# Refining a minibinder against peptide deformylase

Peptide deformylase removes the formyl group from the first methionine of newly made proteins. The site considered here is a surface of strands, bordered by charged loops and parts of helices.

Target sequence: MKNLVLLPDELLYQRSEPVENIDAEVRELAAEMLETMREARGIGLAGVQVGELRRLFVCQDEDEKPWVFINPSILETSLQEVKYEEGCLSIPGIYSDVKRPAVIKVQAWNERGRPFQVEADGMFARVILHEYDHLNGVLFLNHLSERKREKLLKQYSAQRG

Starting minibinder, 77 residues: QKYVKIPQLVEFFEYLIKLFELYEEGKLTDEELKKALEYIDEMAEVVEKNKDKYFGRDAKVQVKLFRKTFEEIKKEQ

Predicted structure:
């Protein structure tokens, strides 16, 4: 179990570093992140959200199958985009529609050090893109207009303080 | 902000994953391994040409990881 990193912690804006060796420590981290994700009732969680600036995230698909993505690359995205209401475990209580590609192809490595590719759509694609952004220090609010982002951040500050 | 894809790299990574699967099945030949490492070196140059693009940074990491992986396989065989 890990503690969640929440705004206004500036760690969330930092770029995560590649995982050089997929070893027992990384495997343990992935397992702890999956546990933390489920306890928080989330469907995705990036390393930075538990204080680890390493390029990995975990998620579950629509069948609740767990996935570990280490050193992910977005290889392809569809021209078609869709809007889905997104929230973030690191910004509790804040939600907004975000437009993102409907279909993606992703390459990553799993916790056993095996390379894989997956073509994802629906909520699975949505979660992958959301978590991938975290590895680059990008929050879902960054996809919104500056005015709307500032309004939601003020709302967040007010509800916490 | 949009993802930039490099079609040569997509096909390249798919090929390397298929060769890794052959390795796991005990079917990767020394010739295939040699060609994979040569191809990795060629594509490293393509990645260097595109390193300033968003996809290019991730691709550099992938090329490095695949080189390490296939070099370790070479030492086993």
């Amino acid at each position: 179990m890990k503690n969640l990193v929440l705004l206004p912690d500036e760690l969330l804006y930092q770029r995560s570093e590649p995982v050089e060796n997929i070893d027992a420590e990384v495997r343990e981290l992935a397992a702890e992140m999956l546990e933390t994700m489920r306890e928080a009732r989330g469907i995705g969680l990036a390393g930075v959200q538990v204080g680890e600036l390493r390029r990995l995230f975990v998620c579950q698909d629509e069948d609740e199958k767990p996935w570990v993505f280490i050193n992910p690359s977005i290889l392809e995205t569809s021209l078609q985009e869709v809007k889905y209401e997104e929230g973030c475990l690191s910004i509790p209580g804040i939600y907004s529609d975000v437009k993102r590609p409907a279909v993606i192809k992703v390459q990553a490595w799993n916790e056993r050090g095996r390379p894989f590719q997956v073509e994802a759509d629906g909520m699975f694609a949505r979660v992958i893109l959301h978590e991938y952004d975290h590895l680059n220090g990008v929050l879902f609010l960054n996809h919104l207009s500056e005015r709307k982002r500032e309004k939601l951040l003020k709302q967040y500050s007010a509800q916490r303080g | 902000q949009k993802y930039v894809k490099i079609p040569q790299l997509v096909e390249f990574f798919e090929y390397l994953i298929k060769l890794f699967e052959l390795y796991e099945e005990g079917k990767l030949t020394d010739e295939e391994l040699k060609k994979a490492l040569e191809y990795i070196d060629e594509m490293a140059e393509v990645v260097e040409k595109n390193k300033d693009k968003y996809f290019g940074r991730d691709a550099k990491v992938q090329v490095k990881l695949f080189r390490k992986t296939f070099e370790e396989i070479k030492k086993e065989q």

The binder's first helix lies across target Leu75 and the strand from Arg114 to Gln117. Its third helix covers target Trp109 and reaches the loop from Arg15 to Glu20, while binder Tyr3, in the N-terminal loop, rests against target Ile74 and Thr77.

All structures here are modeled, so every effect on binding is a prediction and not a measurement. Each design is built on and compared with the best one so far, called the working design.

## Gln1Ser

Serine at the binder's N-terminus leaves predicted binding about the same. Neither glutamine nor serine makes steady contact with the target here, and the starting sequence remains the working design.

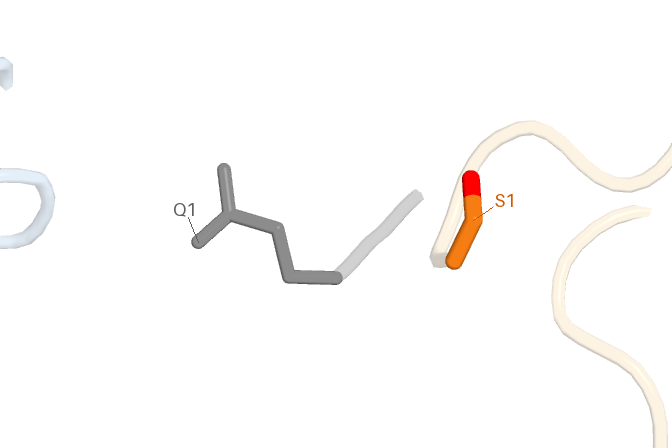
Gln1Ser, with the old binder overlaid on the new pose, the old side chain gray and the new one orange; target residues, blue in other close-ups, are too distant to appear. The close-ups each come from a single predicted structure, whose polar contacts are dashed; the text follows the consensus of the predictions, so the two can differ.

## Glu24Tyr

Glu24Tyr, in the first helix, makes predicted binding weaker. Glutamate lies against target Arg114 and forms a salt bridge with it. Tyrosine keeps the contact but has no charge to pair with the arginine, which probably accounts for the loss. Glu24 stays.

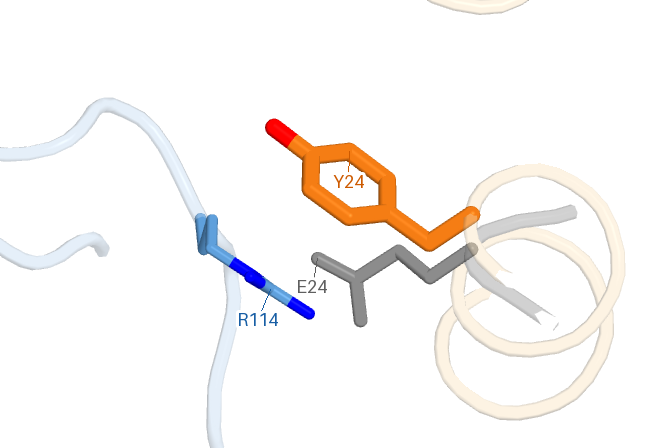
Glu24Tyr beside target Arg114.

## Lys5His

With Lys5His in the N-terminal loop, computed binding is essentially unchanged. Lysine only grazes target Leu75 and Glu76, whereas histidine hydrogen-bonds to the Leu75 backbone and rests against Glu76. The closer contact brings no clear benefit, so the substitution is not kept.

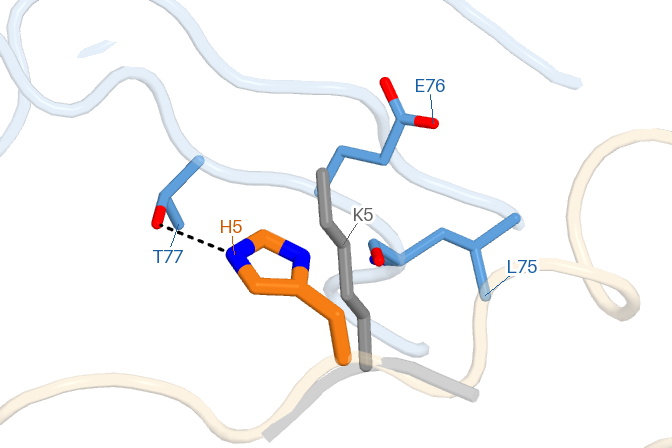
Lys5His with target Leu75, Glu76 and Thr77.

## Val61Ala

Val61Ala, in the third helix, makes predicted binding stronger. Valine touches target Pro18 and Asn71; alanine keeps only Pro18, and the binder shifts. Binder Arg57 leaves the like-charged target Arg15 and pairs with target Glu17, while binder Tyr54 and Asp58 engage Arg15.

The smaller side chain may let the helix settle where the charges match better. This becomes the working design.

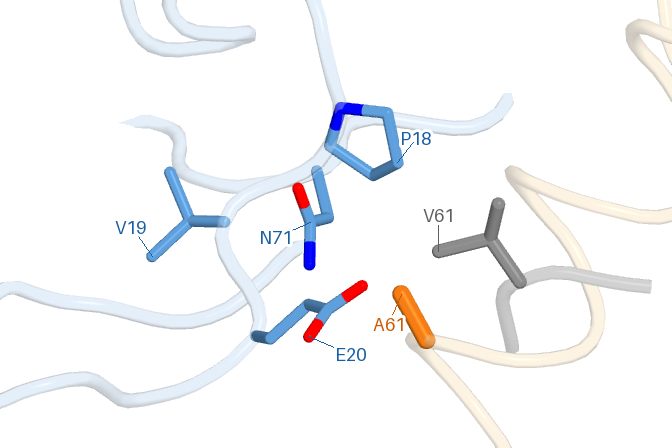
Val61Ala among target Pro18, Val19, Glu20 and Asn71.

## Arg57Trp

Predicted binding is weaker with Arg57Trp in the third helix. The salt bridge to target Glu17 gives way to contacts with target Ser73 and Leu75. Either the lost charge or the bulky ring could be responsible, and this design alone cannot separate them. Arg57 is retained.

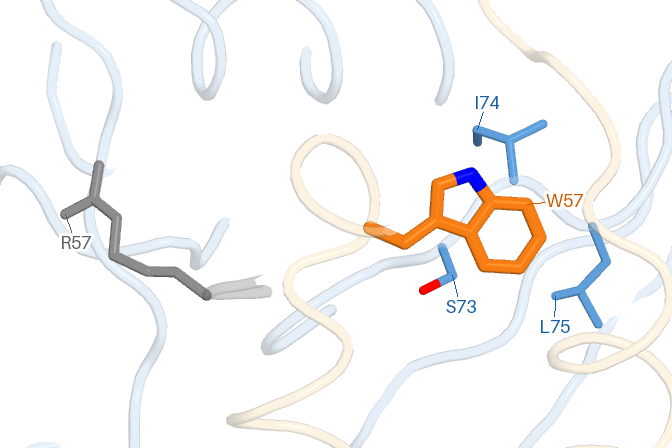
Arg57Trp near target Ser73, Ile74 and Leu75, with the old binder overlaid on the new pose.

## Leu65Val

Shortening Leu65 to valine in the third helix gives weaker modeled binding. Leucine spans target Ile22 and Trp109, but valine reaches only Trp109. The binder also shifts, and its Glu14 loses a salt bridge to target Lys105. Leucine's reach appears to suit this hydrophobic patch, and it stays.

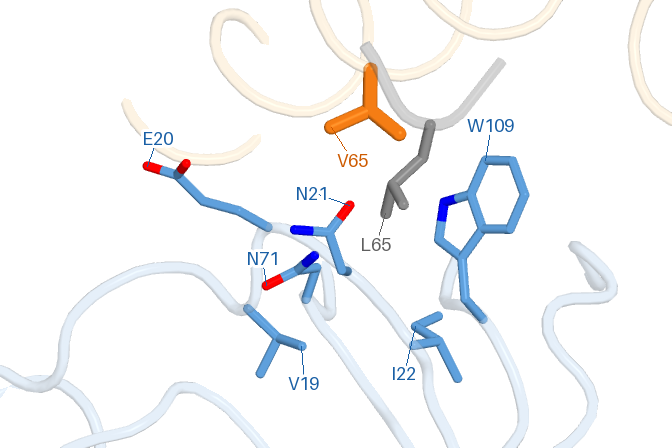
Leu65Val with target Ile22, Asn71, Trp109 and their neighbors.

## Val4Pro

Val4Pro, in the N-terminal loop, makes little difference to predicted binding. Valine's contact with target Leu75 is replaced by a glancing one with Ile74. Meanwhile, binder Tyr3 gains contacts with target Arg100 and Pro101, so gains and losses may cancel. Proline is not adopted.

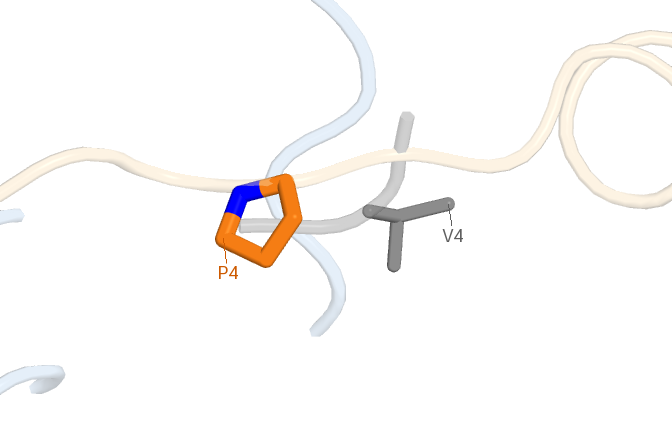
Val4Pro, with the old binder overlaid on the new pose and no target residue near enough to show.

## Asp58Asn

Computed binding holds steady with Asp58Asn in the third helix. Aspartate forms salt bridges with target Arg15 and Arg55, while neutral asparagine simply rests against Arg55. Those bridges may contribute little, or the contacts that binder Tyr3 again gains with target Arg100 and Pro101 may compensate. Asp58 remains.

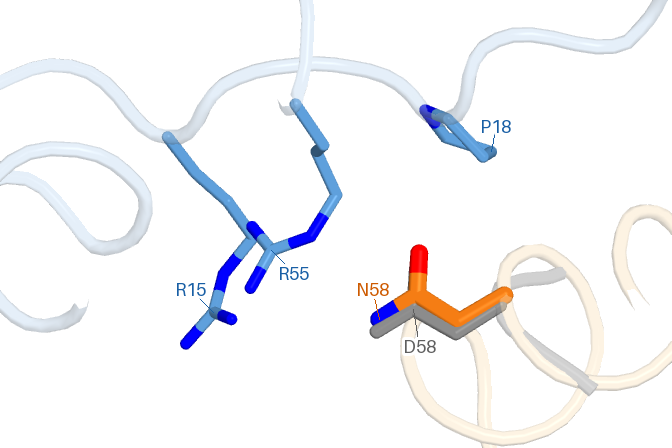
Asp58Asn with target Arg15, Pro18 and Arg55.

## Tyr3Trp

Tyr3Trp, in the N-terminal loop, leads to weaker predicted binding. Both rings lie against target Ile74 and Thr77, so the contacts do not explain the difference. The working design keeps tyrosine.

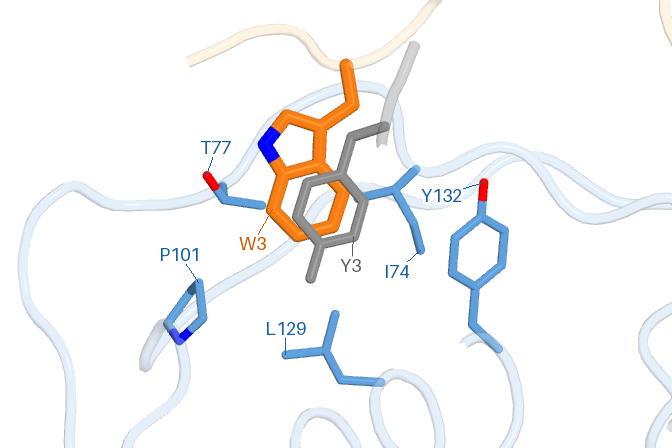
Tyr3Trp among target Ile74, Thr77, Pro101, Leu129 and Tyr132.

## Phe13Leu

Predicted binding is stronger with Phe13Leu in the first helix. Phenylalanine touches target Leu75 and Gln107, and leucine retains only Leu75. Elsewhere, binder Glu21 gains a hydrogen bond to target Gln117 and binder Tyr3 engages target Arg100 and Pro101, although some first-helix packing is lost.

A smaller hydrophobic side chain may seat the helix more comfortably. The Tyr3 contacts are unlikely to be the whole explanation, since they also arose with Val4Pro and Asp58Asn. Phe13Leu joins Val61Ala in the working design.

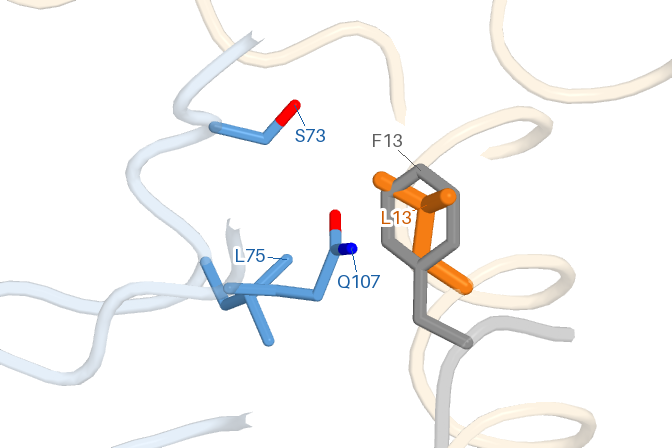
Phe13Leu with target Ser73, Leu75 and Gln107.

## Val4Ile

Val4Ile has no clear effect on modeled binding. In the current working design, this loop valine only brushes target Tyr132, whereas isoleucine lies against target Leu75 and Glu76. Extra contact again falls short of a gain, and Val4 stays.

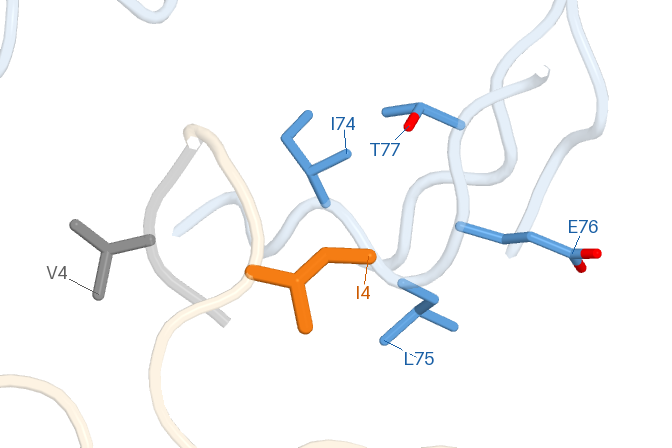
Val4Ile alongside target Ile74, Leu75, Glu76 and Thr77.

## Leu65Tyr/Thr69Tyr

Together, Leu65Tyr/Thr69Tyr in the third helix make predicted binding much weaker. Tyr65 keeps leucine's contacts with target Ile22 and Trp109, adding contact with Glu20 and a hydrogen bond to the Ile22 backbone. Tyr69 leans on Trp109, which threonine hardly reached. Binder Glu21 loses its hydrogen bond to target Gln117.

The large rings may crowd the surface around Trp109, but neither substitution can be blamed individually. Both are dropped.

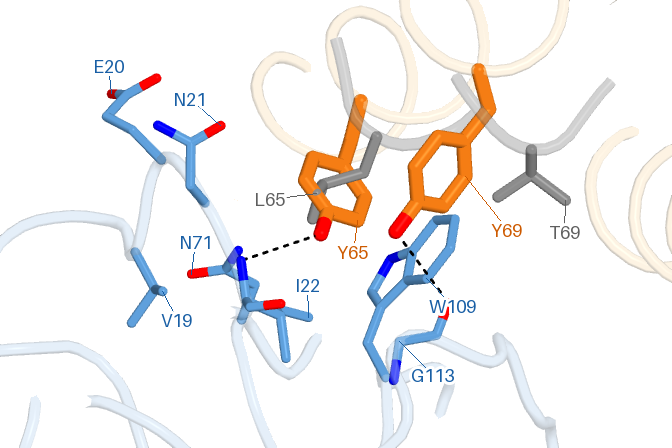
Leu65Tyr/Thr69Tyr with target Glu20, Ile22, Trp109, Gly113 and their neighbors.

## Phe66Val

Phe66Val, also in the third helix, gives much weaker computed binding. Phenylalanine covers target Trp109 and Pro115, while valine touches only Trp109. The binder shifts, and its distant Tyr3 loses contact with target Arg100, Pro101 and Leu129. This suggests that the ring helps position the whole binder, and Phe66 is kept.

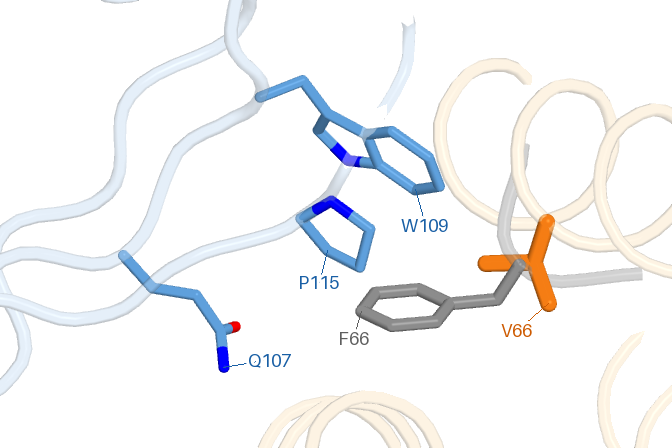
Phe66Val with target Gln107, Trp109 and Pro115.

## Phe20Tyr

Predicted binding is about the same after Phe20Tyr in the first helix. Either ring sits against target Pro115, and the added hydroxyl finds no hydrogen-bond partner on the target. The working design is unchanged.

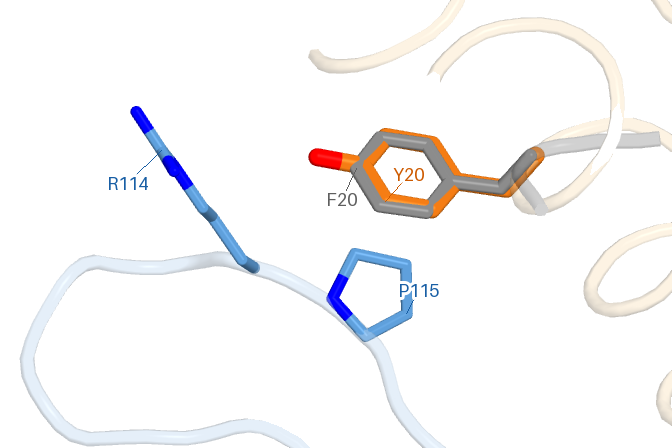
Phe20Tyr beside target Arg114 and Pro115.

## Arg57Ala

Trimming Arg57 to alanine leaves modeled binding much as it was. The salt bridge to target Glu17 disappears, and alanine touches target Pro18 instead. The bridge therefore seems dispensable, pointing to bulk or placement as the trouble with Arg57Trp, although that design still had Phe13. Arginine stays.

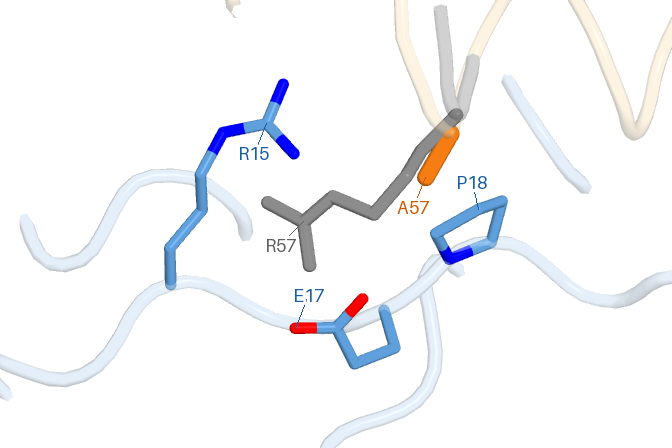
Arg57Ala with target Arg15, Glu17 and Pro18.

## Glu14Arg

Reversing a first-helix charge with Glu14Arg scarcely alters predicted binding. Glutamate pairs with target Lys105. Arginine instead pairs with target Glu76 and hydrogen-bonds to the Leu75 backbone, but sits near the positive Lys105. Attraction and repulsion plausibly balance, and Glu14 is retained.

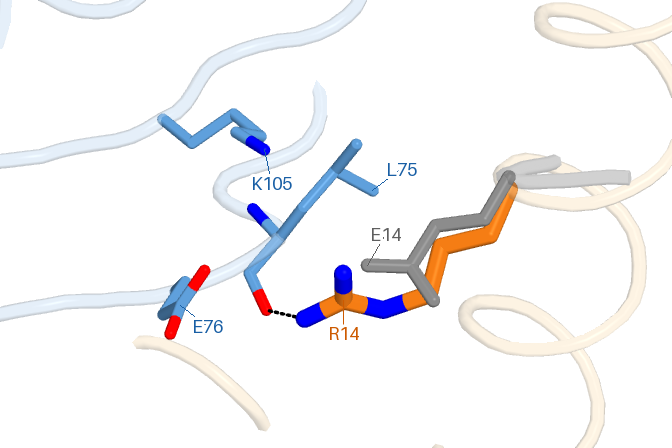
Glu14Arg with target Leu75, Glu76 and Lys105.

## Gln1Ser/Lys5Ala

Gln1Ser/Lys5Ala in the N-terminal loop gives stronger predicted binding. Where glutamine had no steady contact, Ser1 hydrogen-bonds to target Thr77. Where lysine only skimmed the strand, Ala5 forms a backbone-to-backbone hydrogen bond with target Ile74. Between them, binder Tyr3 gains contact with Thr77, and binder Val4 with target Leu75 and Glu76.

Removing the long lysine may let the loop lie closer to the strand. Gln1Ser alone made no clear difference in the starting sequence, but Lys5Ala is never tested alone, so the credit belongs to the pair. Both are carried forward.

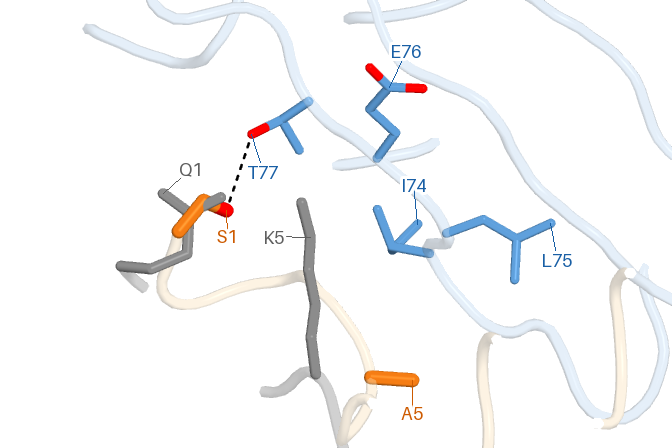
Gln1Ser/Lys5Ala along target Ile74, Leu75, Glu76 and Thr77.

## Gln1Ser/Lys5Ala/Phe13Leu/Val61Ala

The best design overall combines these substitutions. Its predicted binding is much stronger than that of the starting sequence, and its interface is modeled with confidence.

Final sequence: SKYVAIPQLVEFLEYLIKLFELYEEGKLTDEELKKALEYIDEMAEVVEKNKDKYFGRDAKAQVKLFRKTFEEIKKEQ

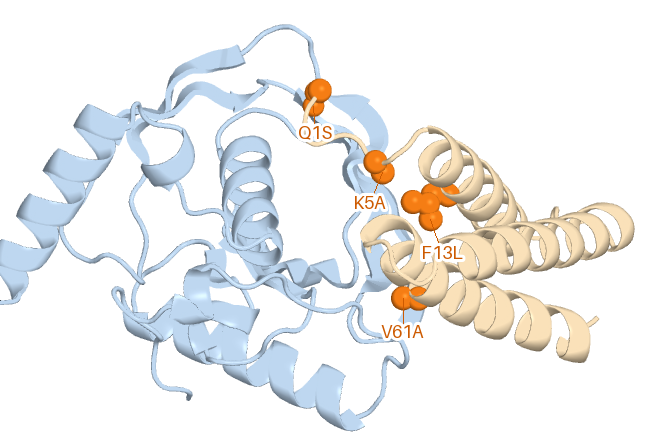
The final complex, with the target pale blue, the binder pale orange and the side chains of Gln1Ser/Lys5Ala/Phe13Leu/Val61Ala as orange spheres.

## What this target wants from a binder

The predictions favor hydrophobic coverage of target Ile22, Trp109 and Pro115, supplied by leucine at binder position 65 and phenylalanine at 66. Nearby, position 20 accepts either phenylalanine or tyrosine. Binder Ile17 lies along target Pro115 to Gln117, and binder Gln62 hydrogen-bonds to target Asn71, Gln107 and Trp109, though neither position is tested by substitution.

Along the target strand from Ile74 to Thr77, the models favor a close-fitting binder loop, with tyrosine at position 3 and the small pair Ser1 and Ala5. Smaller side chains are also preferred at binder positions 13 and 61: leucine over phenylalanine, and alanine over valine.

Among the charges, an acid at binder position 24, facing target Arg114, has the best support. The salt bridges from binder positions 14, 57 and 58 can each be exchanged or lost with little predicted effect.

The predictions argue against shrinking binder position 65 or 66 to valine, putting tryptophan at 3 or 57, and placing tyrosine at 24 or at both 65 and 69. At this site they favor side chains sized to let the binder sit closely, and added contacts alone are a poor guide to that fit.